Researcher: The target is DNA-directed RNA polymerase subunit Rpo4 from Thermoplasma: MTMEKKYISIPEVIDLLSNRENLTDLEKENLAYAEKFARIDPKAIKKVREDILSIVDMPEKALVKILDLKPETPGELTAILSTYGVMISDENLNALTDYLKKLRF

The starting antibody Fv is: VH: EVQLVQSGAEVKKPGESLKISCKGSGYSLGIAQIGWVRQMPGKGLEWMGIIYFLISDARYSPSFQGQVTISADKSITTAYLQWSSLKASDTAMYYCARLKDGYRGFRSYWGQGTLVTVSS VL: DIVMTQTPLSSPVTLGQPASISCRSSQSLVFINGNNGLSWLQQRPGQPPRLLIYKASDRDSGVPDRFSGSGAGTDFTLKISRVEAEDVGVYYCMQQFKSPLTFGGGTKVEIK

Where do they meet?

Modeller: Numbering each chain sequentially, the heavy chain covers target Ser54 to Pro59 and the helix carrying Glu91, Asn92 and Asp98. The light chain gathers around target Met87 and Asp90. These structures, and every change in binding we discuss, are computed predictions rather than laboratory measurements.

Researcher: What happens with heavy Leu29 to Phe, heavy Ile50 to Arg and light Phe97 to His?

Modeller: The mutant ranks higher and becomes the working design. Heavy Ile50 merely rests against target Glu91, whereas Arg answers its negative charge with a salt bridge, and heavy Arg59 now touches it too. That pairing is the likeliest cause, though it isn't isolated. Heavy position 29 has no steady contact either way, and light 97 keeps its backbone hydrogen bond to target Asp90.

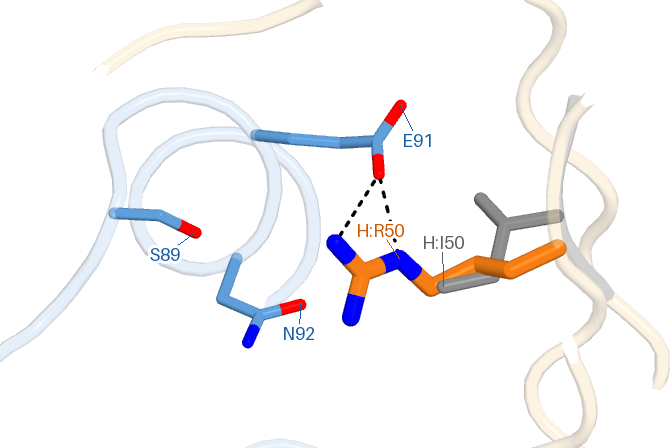
Heavy Ile50 to Arg near target Glu91 and Asn92, with the old side chain gray, the new orange and target residues blue. Throughout, dashed lines are the polar contacts of just the one model drawn; the discussion ignores those that don't recur across predictions.

Researcher: And heavy Asp101 to Trp, heavy Phe106 to Trp and light Ser99 to Lys?

Modeller: It ranks far lower, with no dependable placement on the target. Beforehand, heavy Asp101 hydrogen-bonds to target Ser89 and Asn92, heavy Phe106 lies against target Met87, and light Ser99 bonds to target Asp90. All three replacements are larger, so crowding is plausible.

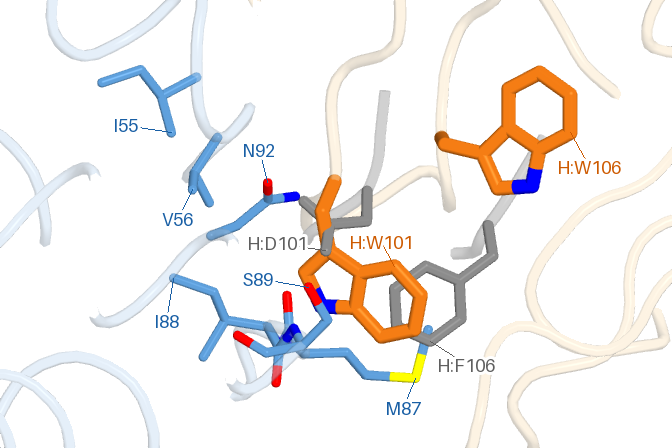
Heavy Asp101 to Trp and Phe106 to Trp near target Met87, Ser89 and Asn92.

Researcher: What about heavy Arg50 to Ser, Tyr52 to Lys and Tyr103 to Met?

Modeller: This also ranks far lower, and its position is uncertain. It removes the salt-bridging arginine and two rings, one against target Ile55, Asn92 and Ala95, the other against target Asp57 to Pro59. Any of those losses could matter.

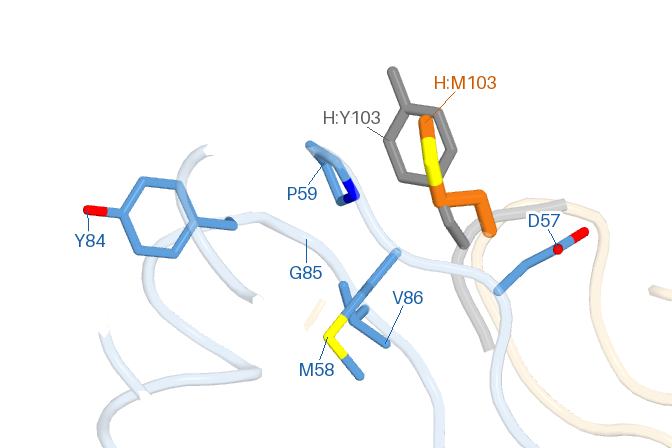
Heavy Tyr103 to Met beside target Asp57, Met58 and Pro59.

Researcher: Heavy Ala32 to Leu with heavy Arg50 to Asn?

Modeller: The pair ranks much lower, without a trustworthy complex. Leu may be too big where Ala meets target Ser54, and short, neutral Asn cannot form a salt bridge with target Glu91.

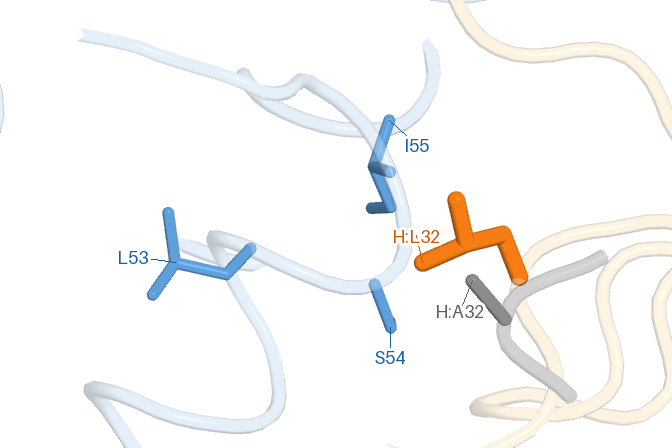
Heavy Ala32 to Leu beside target Leu53, Ser54 and Ile55.

Researcher: How do heavy Arg50 to Gln, light Lys98 to Thr and light Ser99 to Val fare?

Modeller: They rank far lower, and the new contacts can't be read reliably. Gln lacks the charge that complements target Glu91, while Val lacks the hydroxyl that bonds to target Asp90. With the neighbouring lysine also gone, this acidic patch is probably poorly matched.

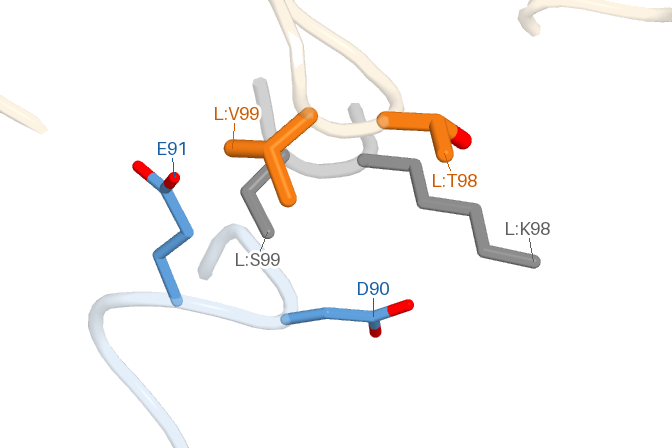
Light Ser99 to Val and Lys98 to Thr beside target Asp90 and Glu91.

Researcher: And heavy Leu54 to Val, heavy Tyr103 to His and light His97 to Leu?

Modeller: This mutant ranks higher, so all three carry forward. Heavy position 54 shifts from target Glu50 and Ser54 to Asp51 and Tyr99, whose ring may better suit a nonpolar neighbour. Heavy His103 keeps target Met58 and Pro59 but releases Asp57, and light Leu97 preserves the backbone bond. Other contacts disappear too, so the gain is only partly explained.

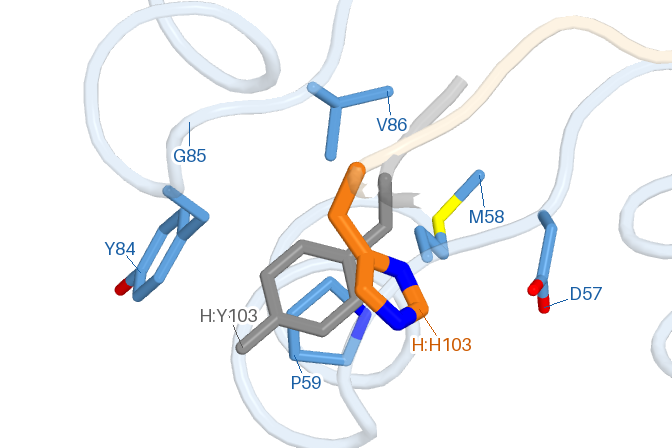
Heavy Tyr103 to His beside target Asp57, Met58 and Pro59.

Researcher: What of heavy Gly30 to Ala, heavy Gly102 to Ala and light Phe31 to Leu?

Modeller: That ranks lower. Heavy Gly102 shares a backbone hydrogen bond with target Met87, which Ala only grazes, perhaps because its methyl group alters the loop. Light Leu31 keeps target Met87 but loses Ile88. Heavy position 30 still has no steady partner.

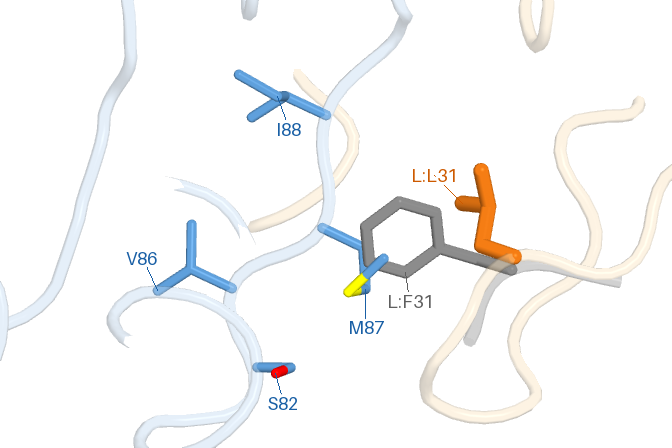
Light Phe31 to Leu near target Met87 and Ile88.

Researcher: Heavy Tyr52 to His, light Asn35 to Leu and light Lys98 to Asn?

Modeller: It ranks about level, and the working design stays. Heavy His52 retains the hydrogen bond to target Asn92 but loses packing there and on Ala95. Light Asn98 gains a bond to target Asp90, while light 35 stays on target Met87. Gains and losses may cancel.

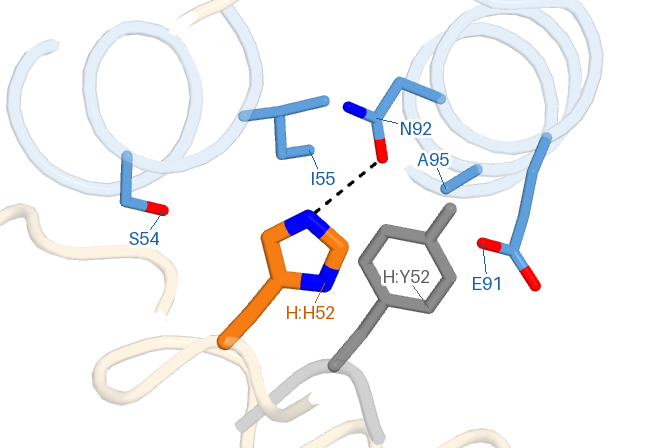
Heavy Tyr52 to His near target Asn92 and Ala95.

Researcher: What comes of heavy Gln33 to Asn and Asp101 to Leu?

Modeller: Together they rank higher and enter the working design. Heavy Asn33 bonds to the backbone of target Ser54, where Gln reaches target Ile55 and Asn92. Heavy Leu101 trades hydrogen bonds with target Asp57, Ser89 and Asn92 for nonpolar contact with Met87. Heavy Gly102 loses its backbone bond, but heavy Tyr52 gains a bond to target Glu91, and heavy Lys100 one to target Leu53's backbone. The interface seems to resettle, and neither replacement alone can take credit.

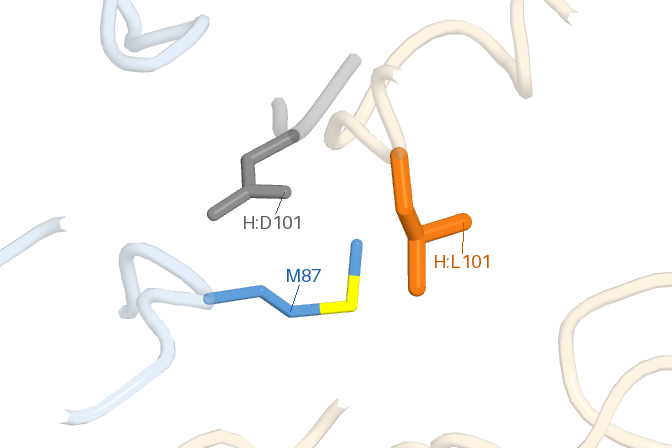
Heavy Asp101 to Leu beside target Met87, with the old binder laid onto the new pose.

Researcher: And heavy Phe29 to Leu, Arg50 to Ile and Val54 to Phe?

Modeller: The mutant ranks far lower. Heavy Ile50 touches target Glu91 without pairing its charge, and heavy Tyr52 loses its bond there too. That looks the likeliest cost, since heavy Phe54 keeps Val's partners and heavy Leu29 only brushes target Glu50.

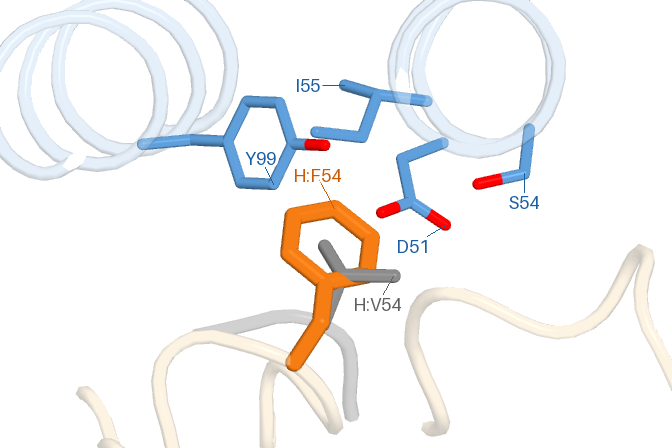
Heavy Val54 to Phe near target Asp51, Ile55 and Tyr99.

Researcher: Heavy Lys100 to Gly with heavy His103 to Tyr?

Modeller: These rank much lower. Gly gives up the lysine's bond to target Leu53 and its packing on Val56 and Asp57. Tyr covers the same residues as His, bonding to target Asp57 through the backbone, so I suspect the missing lysine more.

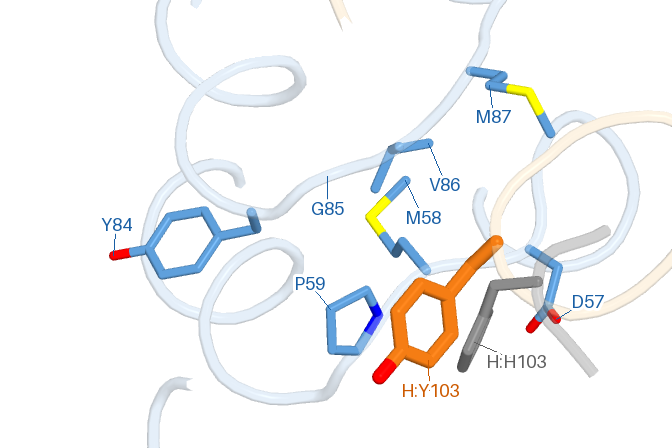
Heavy His103 to Tyr beside target Asp57, Met58 and Pro59.

Researcher: How about heavy Ile55 to Asp, heavy His103 to Ile and light Lys98 to Gln?

Modeller: Its rank falls sharply, and no reliable arrangement emerges. Asp would put charge where heavy Ile55 meets target Ala95 and Tyr99, probably a poor match. The other replacements remove a hydrogen-bonding ring beside target Asp57 and a positive charge beside target Asp90.

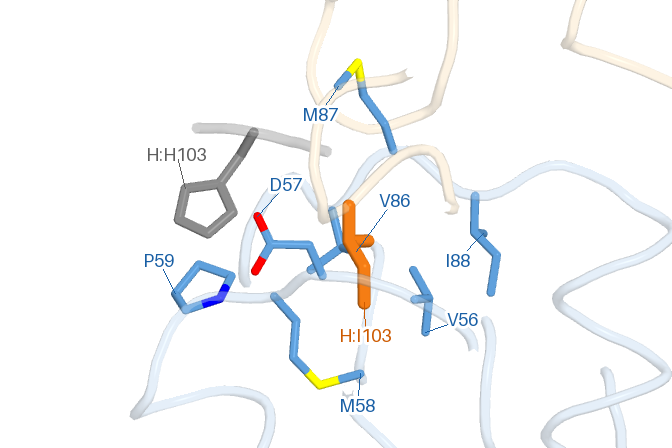
Heavy His103 to Ile near target Asp57 to Pro59, with the mutant laid onto the earlier design's pose.

Researcher: Heavy Arg50 to Gly, Arg59 to Phe and Arg104 to Lys?

Modeller: This ranks far lower and cannot be placed with confidence. Losing the salt bridges to target Glu91 and Asp98 is a reasonable explanation, as heavy Arg104 hardly reaches target Asp57 anyway.

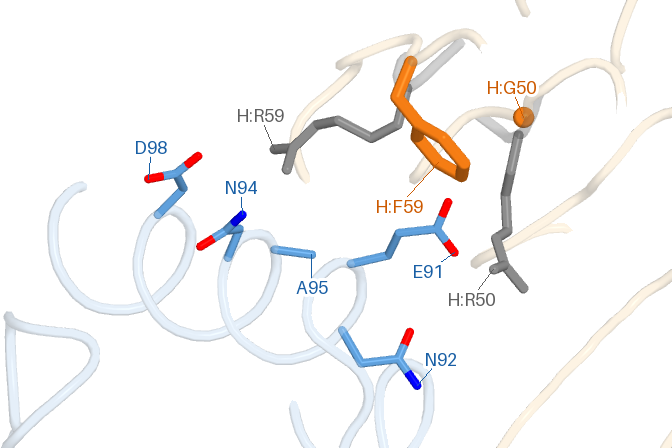
Heavy Arg59 to Phe and Arg50 to Gly near target Glu91 and Asp98.

Researcher: And heavy Arg59 to Met, heavy Arg98 to Asn and light Asn35 to Tyr?

Modeller: Again the rank is far lower. Met lies against target Glu91 and Ala95 but forfeits the salt bridge to Asp98. Heavy Arg98 has only a marginal contact to lose, though it might support its loop. Light Tyr35 stays on target Met87.

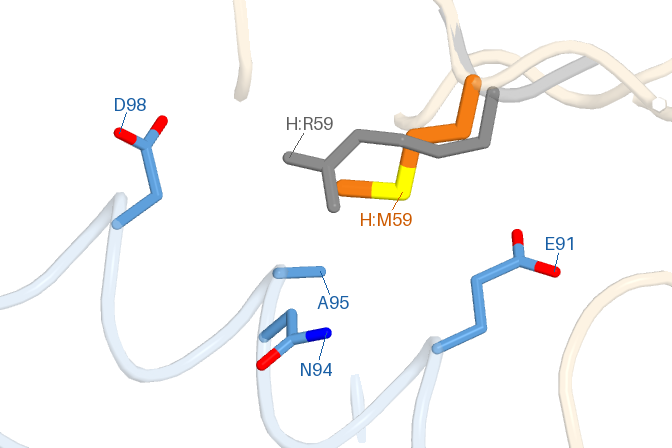
Heavy Arg59 to Met near target Glu91, Ala95 and Asp98.

Researcher: What about light Asn33 to Met and Asn35 to Asp?

Modeller: They rank lower. Met cannot reproduce the amide's hydrogen bond to the backbone of target Gly85. Asp still touches target Met87, but its charge may sit badly against that nonpolar side chain.

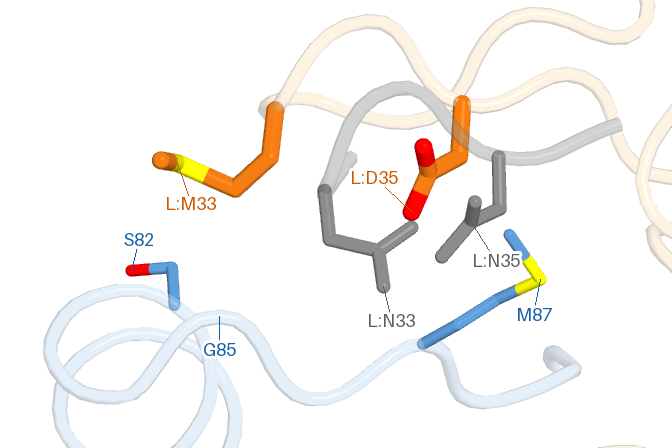
Light Asn33 to Met and Asn35 to Asp near target Ser82, Gly85 and Met87.

Researcher: Which design is best overall?

Modeller: The working design, which ranks far higher than the start, with a moderately confident predicted interface. It carries heavy Phe29, Asn33, Arg50, Val54, Leu101 and His103, plus light Leu97: VH: EVQLVQSGAEVKKPGESLKISCKGSGYSFGIANIGWVRQMPGKGLEWMGRIYFVISDARYSPSFQGQVTISADKSITTAYLQWSSLKASDTAMYYCARLKLGHRGFRSYWGQGTLVTVSS VL: DIVMTQTPLSSPVTLGQPASISCRSSQSLVFINGNNGLSWLQQRPGQPPRLLIYKASDRDSGVPDRFSGSGAGTDFTLKISRVEAEDVGVYYCMQQLKSPLTFGGGTKVEIK

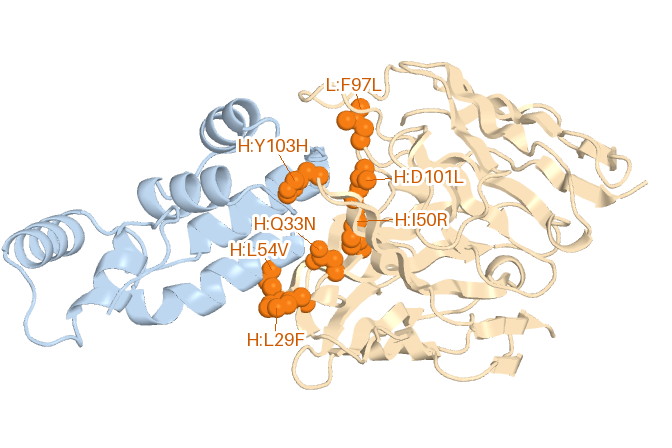
The final complex, target pale blue and binder pale orange, with side chains that differ from the start as orange spheres.

Researcher: So what does this target want from a binder?

Modeller: The predictions favor arginines at heavy 50 and 59, facing target Glu91 and Asp98, and lysine at heavy 100, reaching target Leu53 and Asp57. They favor nonpolar side chains at heavy 54 and 55 around target Tyr99, and heavy Leu101 and light Phe31 against target Met87. Rings that can hydrogen-bond suit heavy 52 and 103, while heavy Asn33 and light Asn33 engage the target's backbone. Light 97 bonds through its own backbone with varied side chains.

Because replacements come in groups, these individual preferences are inferences. The predictions argue most consistently against removing heavy Arg50, and more tentatively against added bulk at heavy 32 or 102 and negative charge beside the nonpolar patches.